Biochemist: The target is the transposase IS110-like N-terminal domain-containing protein from Pantoea.

Target sequence: MNMETVIGIDVAKKSFDVCISDNSDTFHFENSAKGFDELLNLDSVRKQQISLFVIEATGNYHRALVDVLELNGFAVAVVNPRLIKNFSRALGIRSKTDIQDARVIREIVVISGGRGLYGGPI

Starting binder: PPSLTARITQTTRRVDGRTHYRLVVPAVNTDARGRPAAVEIEARTRKERHLPAIVRAAESVLADFGREAGVSDAEIDAVHAQLRRTVQ

Here is the predicted structure of the unmutated complex.
């Protein structure tokens, strides 16, 4: 069976950050066709069986990247804080903003069993 | 008491002879003070072998989301079971 490899992505208007492994630094790319191509040509992406890319949706900045990843045969999960989050924020209630960090996004998925973003064992 | 509710929809489509899988999981939590928050997970793949990783990702996000509001492990486990039943 293939080893599970999950990649976390935090997308901004002009760039995106990628976390590929447990002990890696994040990689930084332009949010453009050039940056998408650079991501797809990374050795760590080409030489691994990627199980899933996980992306937090902020506005619509992620759409092009998601399309490119799907077209290249990768699984993509988009986590989207919905309208209730925006409504809750107006009332002083908010969901965790730190799931927008590419490393944190990946760690949520990799740490099966529901550990918190920064926490230890439950 | 804190609560977590999720809806789970899996669809499959054939496009040019290939099967496309899509999973959509909108969820709402409510904390001990009655404050709601929401998240949605949408995942897509052209390969059935990716579905276990997608389910695990959804489970992990829902668990973190529920615990953020103080939802019990038993209730989170119930939502995870719901997800697994739907995605089979």
């Amino acid at each position: 069976m293939n080893m599970e490899t999950v990649i976390g992505i935090d997308v901004a208007k002009k760039s995106f950050d990628v976390c590929i492994s447990d002990n890696s630094d994040t990689f930084h790319f332009e949010n453009s066709a050039k940056g998408f191509d650079e991501l797809l040509n990374l050795d760590s992406v080409r030489k691994q069986q990627i199980s899933l890319f996980v992306i937090e949706a902020t506005g619509n900045y992620h759409r092009a990247l998601v399309d490119v990843l799907e077209l290249n045969g990768f699984a993509v999960a988009v986590v989207n804080p919905r309208l209730i989050k925006n409504f809750s924020r107006a009332l002083g209630i908010r969901s965790k903003t730190d799931i927008q960090d590419a490393r944190v996004i990946r760690e949520i998925v990799v740490i099966s069993g529901g550990r918190g973003l920064y926490g230890g064992p439950i | 008491p804190p609560s977590l509710t999720a809806r789970i929809t899996q669809t499959t489509r054939r496009v040019d002879g290939r099967t496309h899988y899509r999973l959509v999981v909108p969820a709402v939590n409510t904390d001990a003070r009655g404050r709601p928050a929401a998240v949605e997970i949408e995942a897509r793949t052209r390969k059935e072998r990716h579905l276990p990783a997608i389910v695990r990702a959804a489970e992990s996000v829902l668990a973190d989301f529920g615990r953020e509001a103080g939802v019990s492990d038993a209730e989170i486990d119930a939502v995870h079971a719901q997800l697994r039943r739907t995605v089979q």

Structural biologist: Every structure and outcome here is a computed prediction, with nothing measured in a lab.

Biochemist: What does p.Glu42Val do in the binder's third strand?

Structural biologist: It comes out far behind in the prediction. Glu42 pairs backbone to backbone with target Val78, while the mutant has no reliable placement. Valine could make the same hydrogen bond, so that contact doesn't explain the loss.

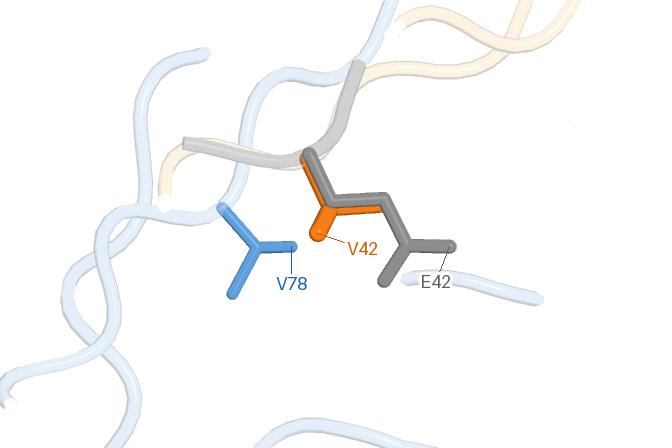
p.Glu42Val beside target Val78, with the old side chain gray, the new one orange and target residues blue. Dashes in these pictures mark polar contacts in a single prediction; only those that persist from model to model count as bonds in the text.

Biochemist: And p.Thr45Leu, further along that strand?

Structural biologist: Far behind as well. Thr45 rests against target Ala75, and with leucine the docking becomes uncertain. The spot may need a small side chain suited to a strand.

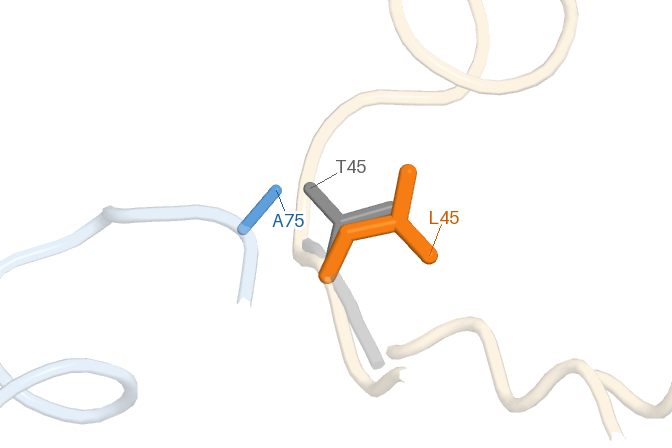
p.Thr45Leu with target Ala75.

Biochemist: What about p.Ala38Phe + p.Glu42Phe?

Structural biologist: The prediction puts it well behind. Ala38 normally touches target Ile84 and Glu42 pairs with target Val78, but no dependable complex forms. Either ring could be too bulky.

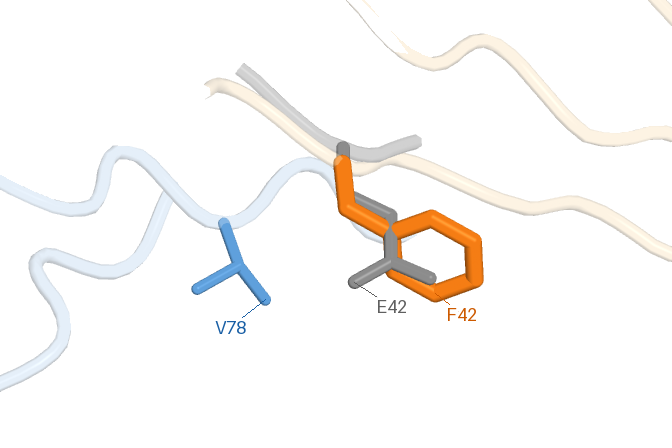
p.Glu42Phe with target Val78.

Biochemist: How does p.Val39Ile fare in the same strand?

Structural biologist: It comes out ahead and becomes the baseline. Valine grazes target Val79, Asn80 and Pro81; isoleucine grazes Asn80, Pro81 and Leu83. Reaching toward that hydrophobic leucine may help, though the contacts are faint.

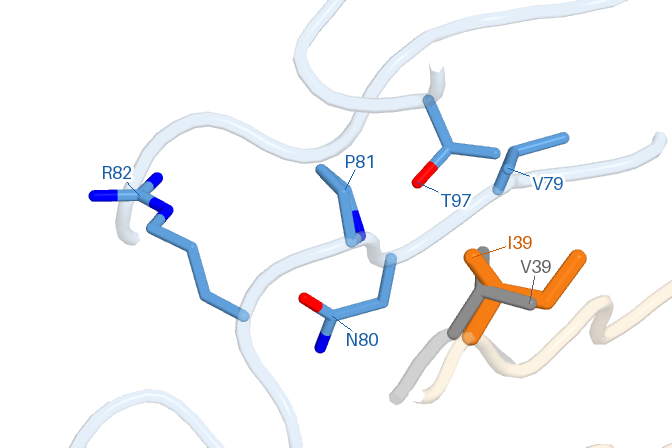
p.Val39Ile with target Val79, Asn80 and Pro81.

Biochemist: And p.Asn29Asp, in a binder loop?

Structural biologist: This mutant falls far behind. Asn29 has no consistent target partner, so the contacts can't say why aspartate leaves the binder's position unresolved.

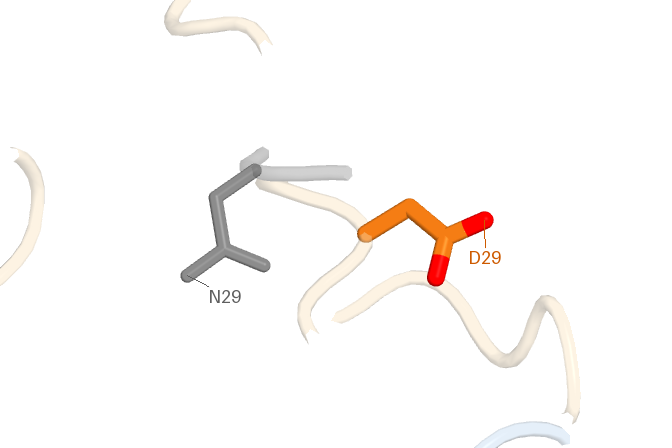
p.Asn29Asp, with no target residue near enough to draw.

Biochemist: What happens with p.Arg67Met in the binder's helix?

Structural biologist: It comes out about level, so Arg67 stays. Arginine skims target Ser112, Gly113 and Gly114, whereas methionine lies against target Arg115 and Gly116. Other contacts appear, including binder Val61 with target Leu83, without a net predicted benefit.

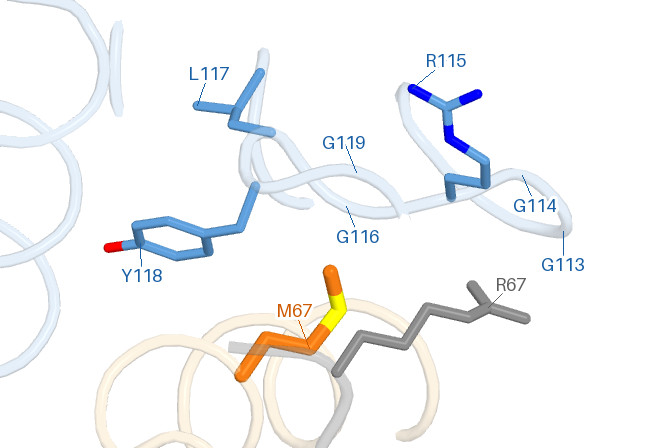
p.Arg67Met with target Gly113 through Gly119.

Biochemist: Back in the third strand, p.Glu40Ile?

Structural biologist: It lands far behind in the prediction. Glu40 shares a backbone hydrogen bond with target Asn80, and the mutant finds no convincing fit. Perhaps a polar side chain better suits that neighbor.

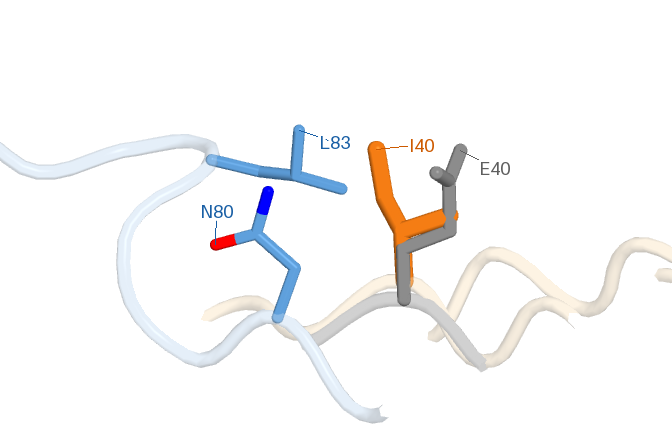
p.Glu40Ile with target Asn80 and Leu83.

Biochemist: How about p.Ala38Ile + p.Arg44Met + p.Phe65Glu?

Structural biologist: Far behind, with the docking in doubt. Binder Arg44 pairs with target Val76 and leans on Glu70, whose negative charge methionine cannot complement. Binder Phe65, in the helix, has no steady target contact but may support the fold. No single change can be blamed.

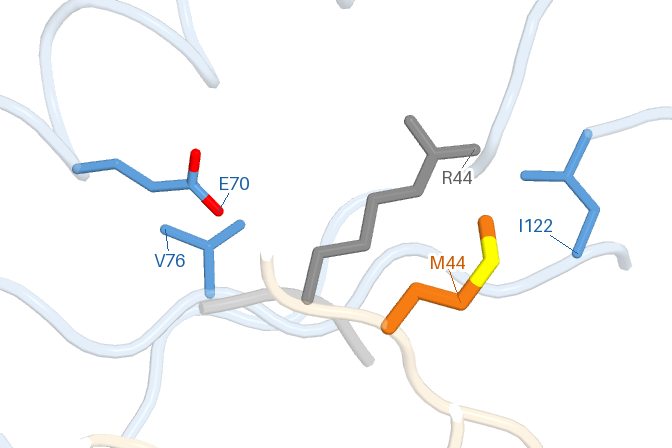
p.Arg44Met with target Glu70, Val76 and Ile122.

Biochemist: And p.Glu42Gly?

Structural biologist: It comes out a long way behind. The binder no longer settles reliably beside target Val78. Glycine may loosen the strand, but strand-friendly valine also loses, suggesting that glutamate itself matters.

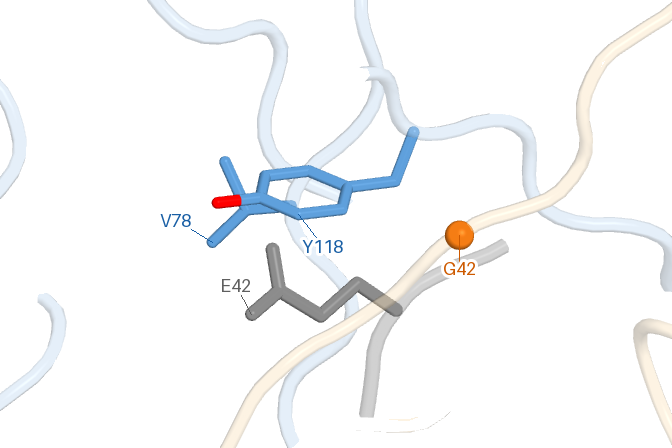
p.Glu42Gly with target Val78 and Tyr118.

Biochemist: What about p.Gln10Leu + p.Arg18Val + p.Asn29Asp?

Structural biologist: This one comes out ahead, and all three changes enter the baseline. None of these positions had a steady contact before. Now the binder shifts: Val18, in its second strand, meets target Glu70, and Asp29 forms a salt bridge with target Arg89. Leu10, in the first strand, still has no partner. Binder Ala37 and Ile39 gain packing against target Arg82 and Leu83, while binder Asp64 loosens from target Ile108. Since Asp29 alone loses heavily, its effect seems to depend on its companions.

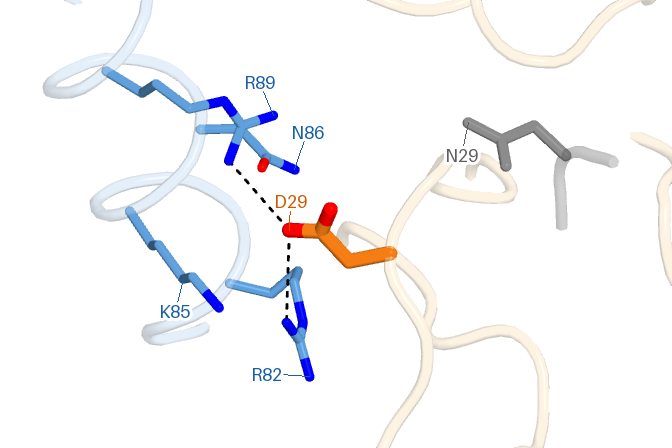
p.Asn29Asp with target Arg82, Lys85, Asn86 and Arg89.

Biochemist: How does p.Glu42Asp + p.Arg46Gln compare?

Structural biologist: The prediction places it far behind. Asp42 keeps the backbone bond to target Val78, but neutral Gln46, in the loop after the strand, loses arginine's salt bridge to target Glu70 and only brushes Glu70 and Leu71. Binder Asp29 also loses its bridge. Lost charge pairing is a plausible cause, though the shorter Asp42 may contribute.

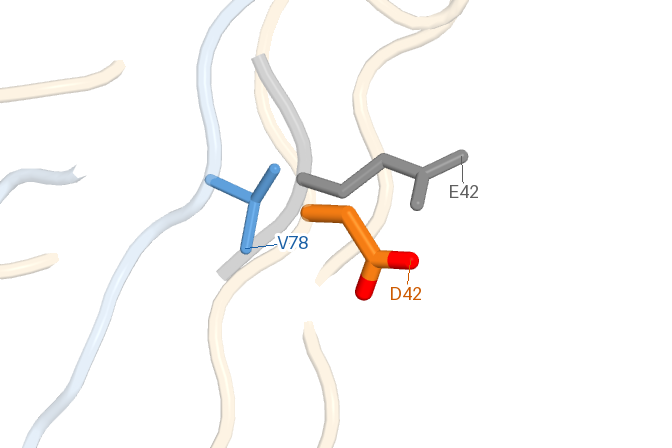
p.Glu42Asp with target Val78.

Biochemist: And p.Ile39Met + p.His50Glu + p.Asp64Ile?

Structural biologist: Behind by a wide margin. Met39 keeps target Leu83 but loses Arg82 and Asn86. In the helix, His50 hydrogen-bonds to target Gly73's backbone and sits against Phe74 and Ala75; glutamate loses that bond and touches target Ser51 and Ala75. Ile64 packs against target Phe87 and Leu117, where aspartate made only light contacts, but salt bridges to target Arg89 and Glu70 disappear.

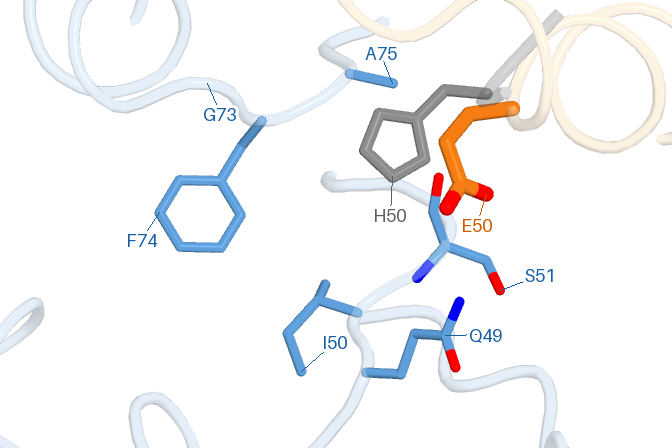
p.His50Glu with target Ser51, Gly73, Phe74 and Ala75.

Biochemist: What does p.Ala43Ile + p.Arg44Leu do?

Structural biologist: It drops far behind, with no trustworthy arrangement. In the baseline, Ala43 fits against target Ala77, and Arg44 forms salt bridges with target Asp67 and Glu70. Crowding, lost charge or both could be responsible.

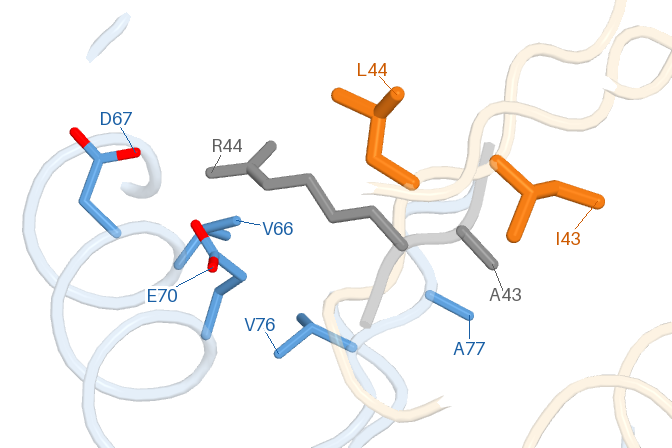
p.Ala43Ile + p.Arg44Leu with target Asp67, Glu70, Val76 and Ala77.

Biochemist: And p.Thr12Val + p.Ile39Val?

Structural biologist: The pair comes out ahead in the prediction and joins the baseline. Position 12, in the first strand, has no steady target contact either way. Val39 keeps target Arg82 and Leu83 but gives up Asn86. Binder Arg46 trades packing against target Glu70 for a hydrogen bond to its backbone, and the bridge to target Arg89 goes. Val12 may stabilize the sheet, but the contacts don't clearly explain the gain, and isoleucine won at 39 earlier.

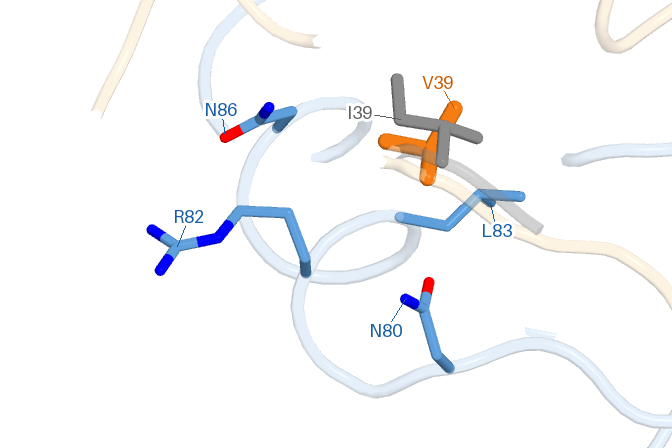
p.Ile39Val with target Asn80, Arg82, Leu83 and Asn86.

Biochemist: How about p.Ala37Tyr + p.His50Phe?

Structural biologist: It comes out far behind and cannot be placed with confidence. Binder Ala37, in a loop, nestles against target Arg82, where tyrosine may not fit. Phenylalanine also cannot replace His50's hydrogen bond to target Gly73. Either could matter.

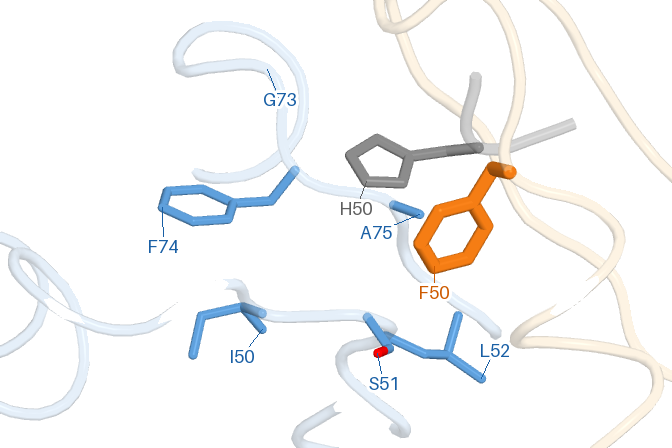
p.His50Phe with target Ser51, Gly73, Phe74 and Ala75.

Biochemist: And p.Arg46Asp + p.Ile54Phe?

Structural biologist: The prediction leaves it far behind. Asp46 loses arginine's hold on target Glu70, perhaps through repulsion. In the helix, Phe54 keeps isoleucine's contact with target Ala75 and adds Leu52, but the binder shifts and its Glu40 loses a backbone bond to target Asn80.

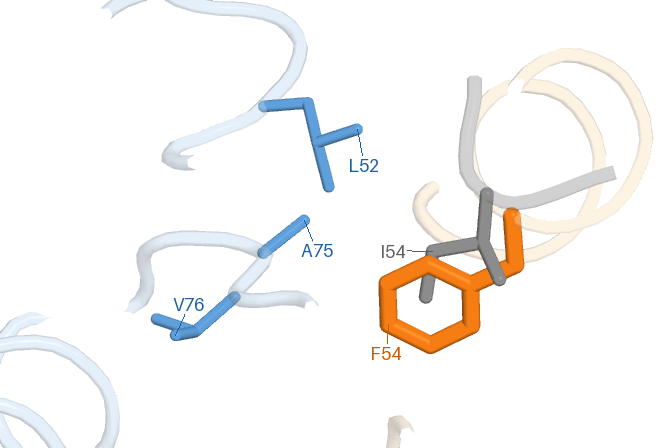
p.Ile54Phe with target Leu52, Ala75 and Val76.

Biochemist: Which design is best overall?

Structural biologist: The one carrying p.Gln10Leu + p.Thr12Val + p.Arg18Val + p.Asn29Asp, with position 39 back to valine. It comes out far ahead of the start, with a confidently predicted interface.

Final binder: PPSLTARITLTVRRVDGVTHYRLVVPAVDTDARGRPAAVEIEARTRKERHLPAIVRAAESVLADFGREAGVSDAEIDAVHAQLRRTVQ

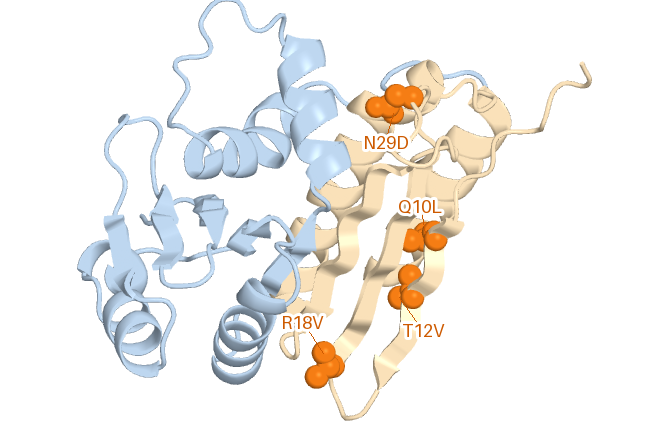
The final complex, with the target pale blue, the binder pale orange and side chains differing from the start as orange spheres.

Biochemist: So what does this target want from a binder?

Structural biologist: The predictions favor a strand whose Glu40, Glu42 and Arg44 pair with the backbone of target Asn80, Val78 and Val76. They favor keeping both glutamates, a small Thr45, valine or isoleucine at 39, and probably alanine at 37, 38 and 43.

Judging from combined changes, they also favor positive Arg44 and Arg46 facing the target's acidic Asp67 and Glu70 patch, and His50 bonding to target Gly73. In the final model, binder Val18 touches target Glu70, binder Asp29 bridges to target Arg82, and the helix's hydrophobic Val61 and Phe65 cover target Leu83.

The things to avoid are bulk at the small positions, hydrophobic replacements for the strand's charged residues, and loss of positive charge near target Glu70. Added contacts alone don't ensure stronger predicted binding.